Side-chain replacements in a nanobody designed against a phage head-tail adaptor

Target, a phage head-tail adaptor: MWNGSIQLGIQKEIQQNENGFEKKTYNFSEEIPAEIADTTRNDEMLGKQCGYQADISVAILSCNYHGESVFRDVATGDTYEVKRSYRTSKSMNVILTGERREHGKI

Starting nanobody (VHH): QLQLVESGGGLVQAGGSMRLSCAASGSTSDSAVGWHRQAPGKQRELVAAILNNLTSADDSVKGRFTISRDNTKNTVYLQMNSLKVEDTAVYYCARGHSAYSPKMYWGQGTQVTVSS

Predicted starting complex, target first:
């Protein structure tokens, strides 16, 4: 059931923090409709095999997704790295598996 | 069971406008409703969708097509402006119960023909 919204992020130029280390920041898109769900056991197993944590699953309309690497859950403000995306030929949706990012300074 | 009925299609000259309607037999306010199209010899493709007050449109129609919803009439509209011959297709209204399900509920479709 469609229950939320996200914004997709495109990485801006790399910036350095106070200590000279890289800080990644993102331009976020307009808010788009999404269905937000818990990850499945298969999502979690695949994440373990591939070396990432499957923290969230979101589905969005395929016309909204162009390979962005980050998204933000509008309701919580949390941001996630896209670790997997897929769509079946029978669906108008693309499903993203996200790994939670630490809340960084923008 | 939810039924979807499209109307408003027909013949229009390039550069013209047309409004399609998708009447639902029940509320669609908590679900995404999409307009899809299938041109001759092509696969069916998503054109635009609406969920609550949020809308999305394919890049090929952005700025020309506007999707809207009237929840009091359980009807979703597709306003098509600046029509091109390549917009010629059968247009289908569709609703999915859940984005994680491959099952879609489809209308019968309405033909839109854009002549040069």
């Amino acid at each position: 059931m469609w229950n939320g919204s996200i914004q997709l992020g495109i990485q801006k130029e790399i910036q350095q923090n106070e200590n000279g280390f890289e800080k990644k920041t993102y331009n976020f898109s307009e808010e788009i409709p999404a269905e937000i769900a818990d990850t499945t056991r298969n999502d979690e197993m695949l994440g373990k095999q591939c070396g990432y944590q499957a923290d969230i699953s979101v589905a969005i309309l395929s016309c909204n997704y162009h390979g962005e690497s980050v998204f933000r859950d509008v309701a919580t403000g949390d941001t996630y790295e896209v670790k997997r995306s897929y769509r079946t030929s029978k669906s108008m949706n693309v499903i993203l598996t996200g790994e939670r990012r630490e809340h960084g300074k923008i | 069971q939810l039924q979807l009925v499209e109307s408003g299609g027909g013949l229009v000259q390039a550069g013209g406008s047309m409004r399609l309607s998708c009447a639902a037999s029940g509320s669609t306010s908590d679900s995404a409703v999409g307009w899809h199209r299938q041109a001759p010899g092509k696969q069916r493709e998503l054109v635009a969708a609406i969920l609550n007050n949020l809308t999305s449109a394919d890049d090929s129609v952005k700025g020309r097509f506007t999707i809207s919803r009237d929840n009091t009439k359980n009807t979703v509209y597709l306003q098509m402006n600046s029509l091109k011959v390549e917009d010629t297709a059968v247009y289908y209204c569709a609703r999915g119960h859940s984005a994680y399900s491959p099952k879609m509920y489809w209308g019968q479709g309405t033909q839109v023909t854009v002549s040069s």

Structures and outcomes alike are computed, with nothing measured in a laboratory. Numbering runs sequentially along each chain and follows no antibody scheme.

The site centres on target strands bearing P33, E35, A37, S57 to A59, L61, N93 and I95. Beside them lie a short helix, S62 to N64, and loops bearing M1, W2 and M92. In the starting nanobody, CDR1 meets target W2, CDR2 lies over P33, L61 and N64, and CDR3 reaches across the strands around E35 and A59. Framework side chains help cover target M92. Each mutant is made from and compared with the current lead, initially the starting design.

1. S98G is evaluated for its effect on binding, and the predicted call is neutral. In CDR3, S98 hydrogen-bonds to target E35. Glycine has no hydroxyl to offer and only grazes target M1, and the backbone hydrogen bond from binder A99 to E35 also disappears. This design seems able to spare both bonds, but the replacement is not kept.

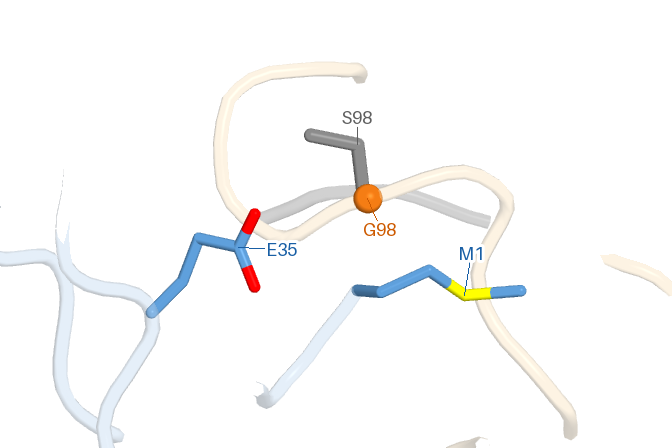
S98G near target M1 and E35, with the old side chain in gray, the new one in orange and target residues in blue. Throughout, dashed lines are the polar contacts of just the one model drawn; the text follows the consensus of the predictions, so the two can differ.

2. In a word, the prediction for S56L is worse. S56, in CDR2, hydrogen-bonds to N64 on the target helix. The mutant cannot be placed reliably on the target, so its contacts are unknown. A bulky, nonpolar leucine may be a poor neighbour for the asparagine's amide. Serine stays.

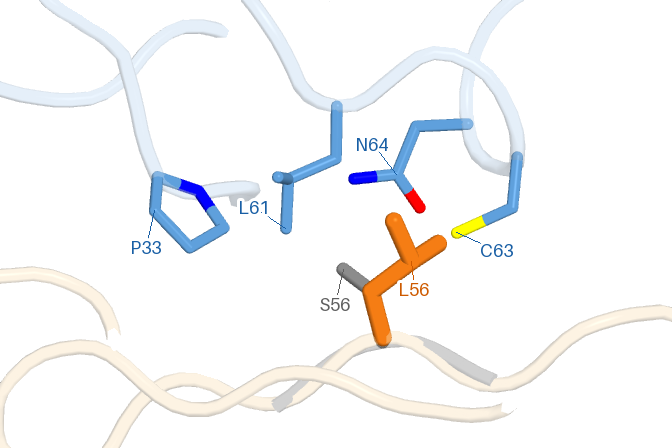
S56L laid onto the earlier design's pose, with target P33, L61, C63 and N64.

3. D58F+S98H: no change in predicted binding. In CDR2, F58 packs against target C63, which the aspartate only brushes. In CDR3, H98 rests on target M1 in place of the serine's hydrogen bond to E35. The two effects may cancel, or both may be small. Neither replacement is carried forward.

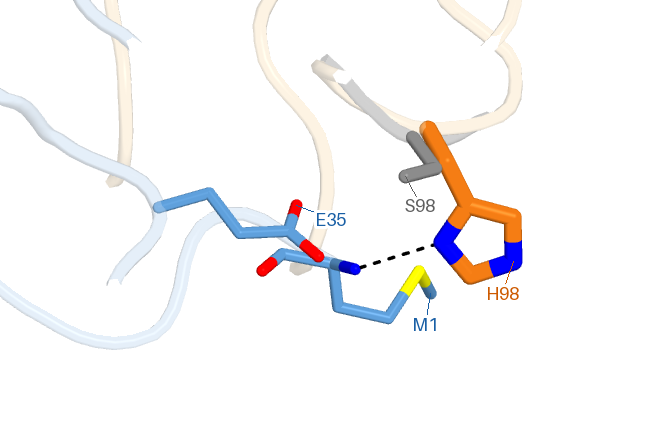
S98H with target M1 and E35.

4. A32V+L54R+S56T+Y100D is predicted to be unfavorable for binding. In the current lead, A32 of CDR1 lies against target W2, L54 of CDR2 covers target E31 and P33, and S56 bonds to target N64. Y100 of CDR3 packs against target E35, A37, A59 and I95, and hydrogen-bonds to the S57 side chain and the backbone of S57 to A59. No dependable complex emerges for the mutant. Exchanging that ring for a short acid near the acidic E35 is a plausible cause, although no replacement is isolated. The current lead stands.

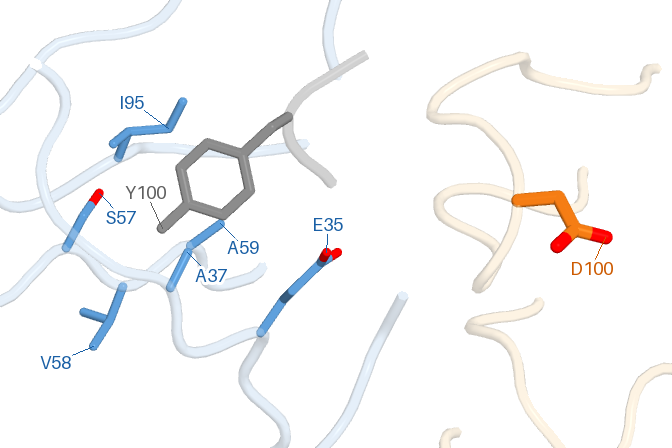
Y100D laid onto the earlier design's pose, with target E35, A37, S57, V58, A59 and I95.

5. When S56V is put into the binder, predicted affinity for the target falls. Valine cannot make the serine's hydrogen bond to target N64, and the mutant's position on the target is uncertain. Together with S56L, this suggests that branched, nonpolar side chains suit this polar spot poorly. Serine is again retained.

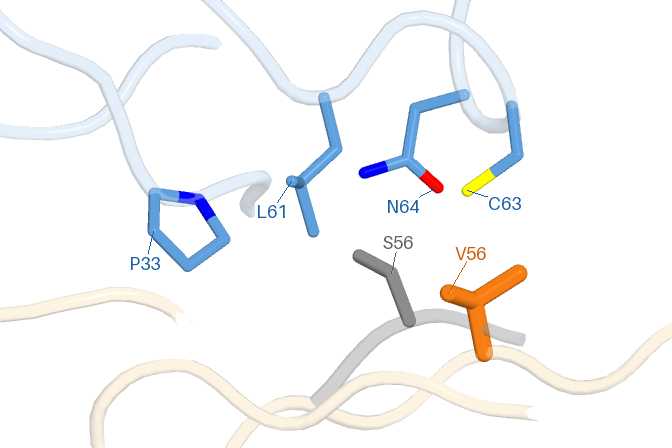
S56V with target P33, L61, C63 and N64.

6. In the S98R+Y100S mutant, interaction with the target is expected to be disfavored. The replacements remove the serine that bonds to target E35 and the ring that spans the strands. Arginine could in principle pair with E35, but there is no trustworthy pose to show it. Serine at binder position 100 keeps a hydroxyl, yet is probably too short to reach the tyrosine's partners. The pair is set aside.

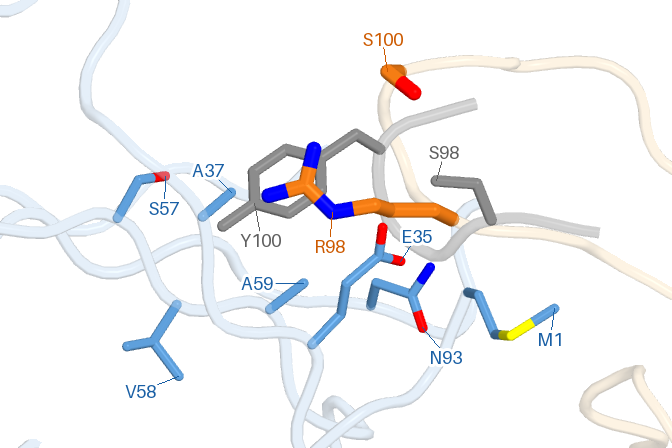
Y100S and S98R with target M1, E35, A37, S57 to A59 and N93.

7. I50V+L54N receives a favorable call for predicted binding. Both positions are in CDR2. V50 lightly touches target L61, where isoleucine has no steady contact. N54 keeps the packing against target P33, gives up E31 and hydrogen-bonds to N64, while binder S56 loses its own bond to that residue. Elsewhere, binder A32 gains packing against target M92, L51 reaches target L61, and framework H36 bonds to the backbone of target K90. The benefit may come from this broader settling of the interface and cannot be assigned to either replacement alone. This mutant becomes the current lead.

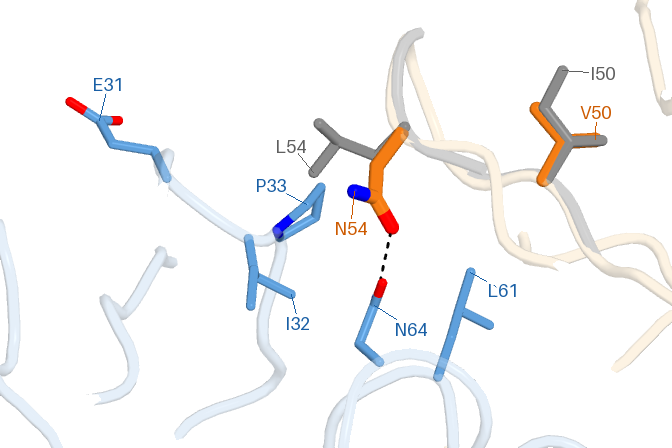
L54N and I50V, with the old binder laid onto the new pose, beside target E31, I32, P33, L61 and N64.

8. The prediction for G34D+S98D+A99G+Y100F is, in short, far worse. In the current lead, G34 of CDR1 skims target M92, S98 and the A99 backbone bond to target E35, and A99 packs against target W2 and N93. The mutant's contacts cannot be assigned with confidence. Phenylalanine lacks the hydroxyl that tyrosine offers to the target strand at S57 to A59, D98 may repel E35, G99 may loosen the loop, and D34 may crowd M92. Any of these could contribute, and none is kept.

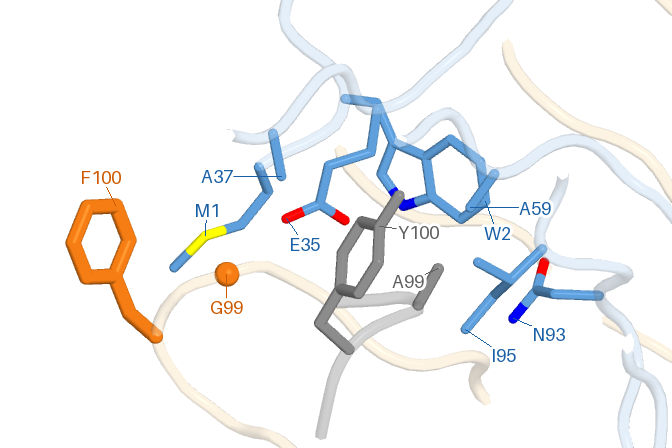
Y100F and A99G laid onto the earlier design's pose, with target W2, E35, A37, A59, N93 and I95.

9. R95L: a far better binder, by prediction. At the base of CDR3, arginine and leucine alike make only glancing contact with target M92, and binder H36 loses its packing against that methionine. The contacts therefore do not explain the gain. One possibility is that a compact, uncharged side chain sits more easily beside a hydrophobic patch, or supports the loop better. R95L is carried into the current lead.

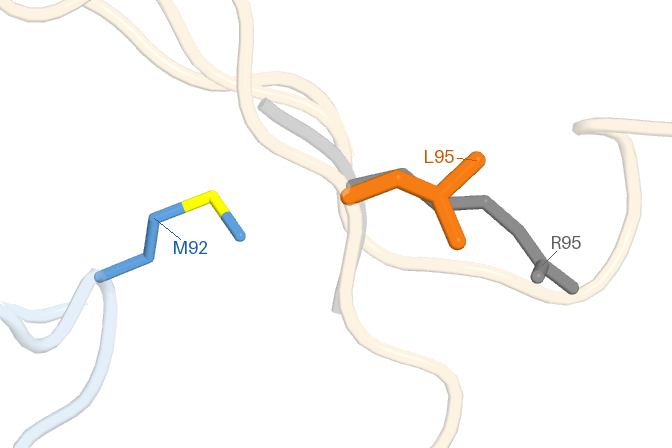
R95L with target M92.

10. V33M+L51I+S98G+Y100T is predicted to be strongly unfavorable for binding. Beforehand, V33 of CDR1 just reaches target M92, L51 packs against target W2, P33 and L61, and S98 and Y100 hold their contacts on the strands. The mutant yields no reliable arrangement. Threonine is unlikely to match the reach of tyrosine, though the other replacements may share the blame. The current lead is unchanged.

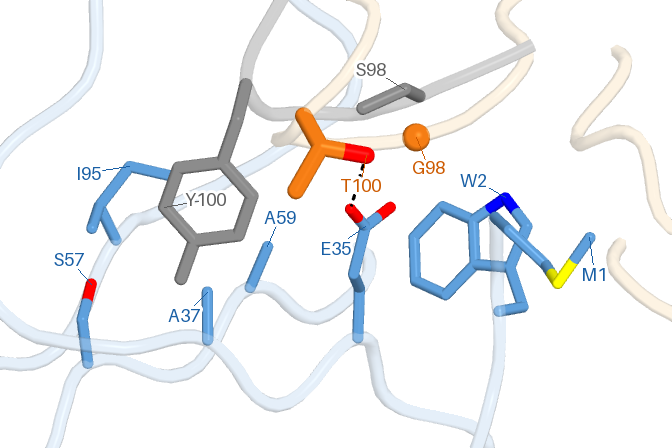
Y100T and S98G with target M1, W2, E35, A37, S57, A59 and I95.

11. With V50I+L51I+T55G+D58M in the binder, modelled affinity rises. All four lie in CDR2. The restored I50 still only grazes target L61, I51 keeps the leucine's partners, and position 55 has no steady target contact before or after. The clearest change is M58, which packs against target S62 and C63, whereas aspartate scarcely meets C63. Binder D30 gains a backbone-to-backbone hydrogen bond with target W2, and H36 packs against target M92 again. The bonds from binder N54 to target N64 and from the binder H97 backbone to W2 are lost. A flexible, nonpolar methionine may fit the helix well, but its share is not isolated. All four replacements enter the current lead.

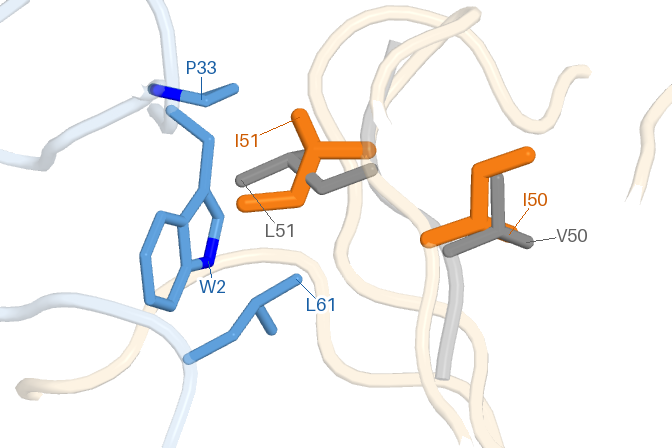
L51I and V50I with target W2, P33 and L61.

12. In the A32V+M58D mutant, interaction with the target is expected to be essentially unaffected. V32 adds target L61 to the alanine's partners, W2 and M92, while D58 retreats to a marginal contact with target C63. Binder S56 gains a bond to the C63 backbone, but target W2 loses its bond with binder D30 and its packing with A99. Either gains offset losses, or M58 matters less than its contacts suggest. The current lead is retained.

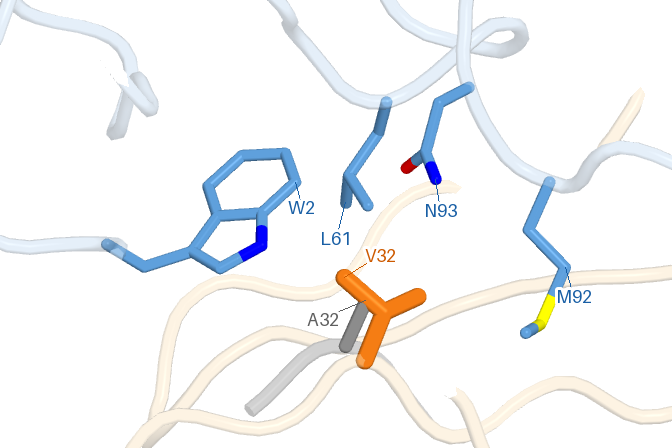
A32V with target W2, L61, M92 and N93.

13. For I50F+A57F, the predicted effect on binding is strongly unfavorable. These CDR2 positions remain at the fringe of target L61 and C63, respectively, and binder M58 loses its packing against target S62. So modest a change in contacts does not account for so large a drop. The two rings may instead strain the nanobody's own packing. Neither is kept.

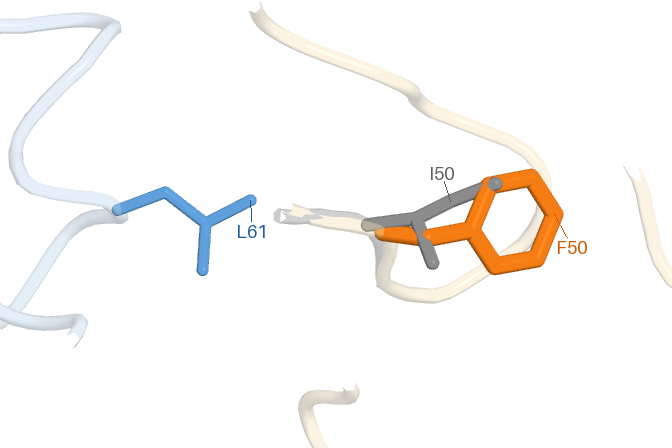
I50F with target L61.

14. Put briefly, H97I+Y100A is predicted to be far worse. In CDR3, H97 brushes target M1 and W2, and I97 brushes only W2. A100 makes a backbone hydrogen bond to target E35, but loses all of the tyrosine's packing and its bonds along target S57 to A59. Binder S98 gains a bond to the target M1 backbone, A99 trades packing against target N93 for E35, and D30 loses its bond to target W2. Removal of the tyrosine is the likeliest cause, although H97I is not tested separately. The mutant is dropped.

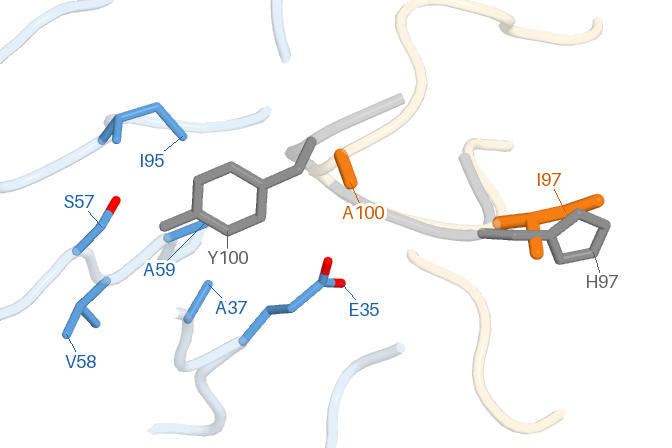
Y100A and H97I with target E35, A37, S57, V58, A59 and I95.

15. When S98G is put into the current lead, computed affinity falls. The serine's hydrogen bond to target E35 gives way to faint contacts with M1, W2 and E35. Binder A99 gains packing against E35, but D30 loses its bond to target W2 and Y100 no longer packs against target S57. The same replacement is neutral in mutant 1, so its cost appears to depend on the surrounding design. A more flexible loop may here disturb contacts that the starting design lacks. Serine stays.

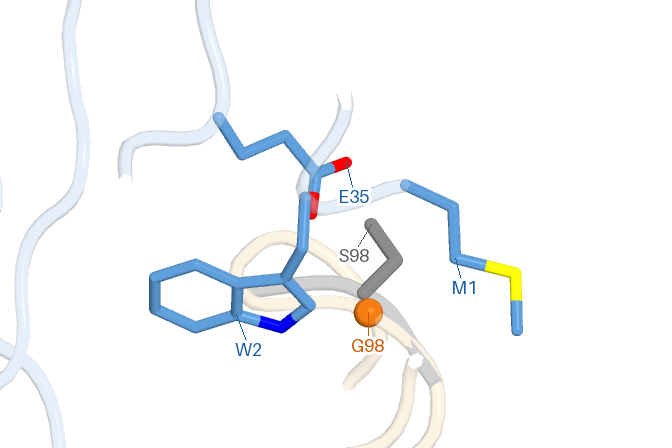
S98G with target M1, W2 and E35.

16. In the A32Q+S56H+A99S+Y100H mutant, interaction with the target is expected to be strongly disfavored. Both alanines, which pack against target W2, become polar, and a ring replaces the small serine near target C63 and N64. Histidine at binder position 100 is aromatic, but is shorter than tyrosine and lacks its hydroxyl. With no credible model of the complex, these remain possible causes only. The current lead stands.

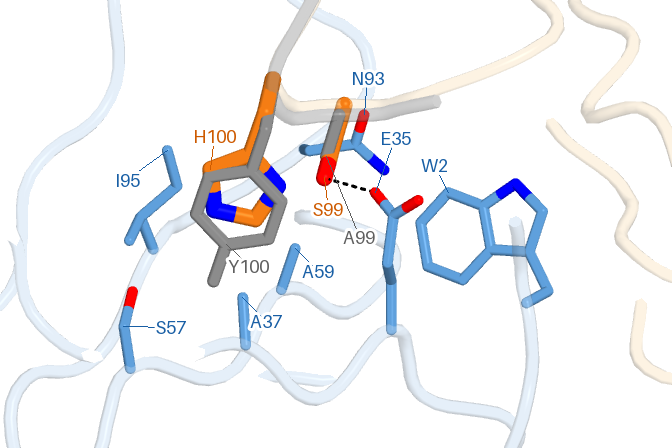
Y100H and A99S with target W2, E35, A37, S57, A59, N93 and I95.

The best design overall is mutant 11: QLQLVESGGGLVQAGGSMRLSCAASGSTSDSAVGWHRQAPGKQRELVAAIINNNGSAMDSVKGRFTISRDNTKNTVYLQMNSLKVEDTAVYYCALGHSAYSPKMYWGQGTQVTVSS

It differs from the start by L51I+L54N+T55G+D58M+R95L. It is predicted to bind far better than the start, and its interface is modelled with confidence.

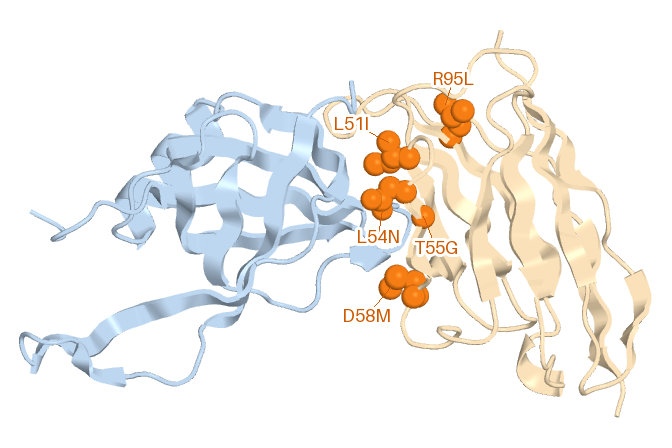
The whole final complex, with the target in pale blue, the binder in pale orange and the side chains that differ from the start as orange spheres.

Against this target, the predictions favor a tyrosine at binder position 100, whose ring can cover the strands while its hydroxyl reaches the region of target S57 to A59. Every mutant lacking it fares worse, although each also carries other replacements. Next to it, binder S98 and the backbone of A99 supply hydrogen bonds to target E35, and glycine at 98 is at best neutral.

Around target W2, P33, L61 and M92, the favored surface is largely nonpolar, formed by binder A32, H36, L46, A49, I51 and M104. At the edges, binder N54 meets target P33, M58 lies on the helix, and D59 hydrogen-bonds to target H66. Leucine in place of arginine at binder position 95 is the one gain traceable to a single replacement, despite its minimal contact with the target. The predictions argue against branched nonpolar side chains at binder position 56, against phenylalanines at 50 and 57 together, and against combinations that give up Y100.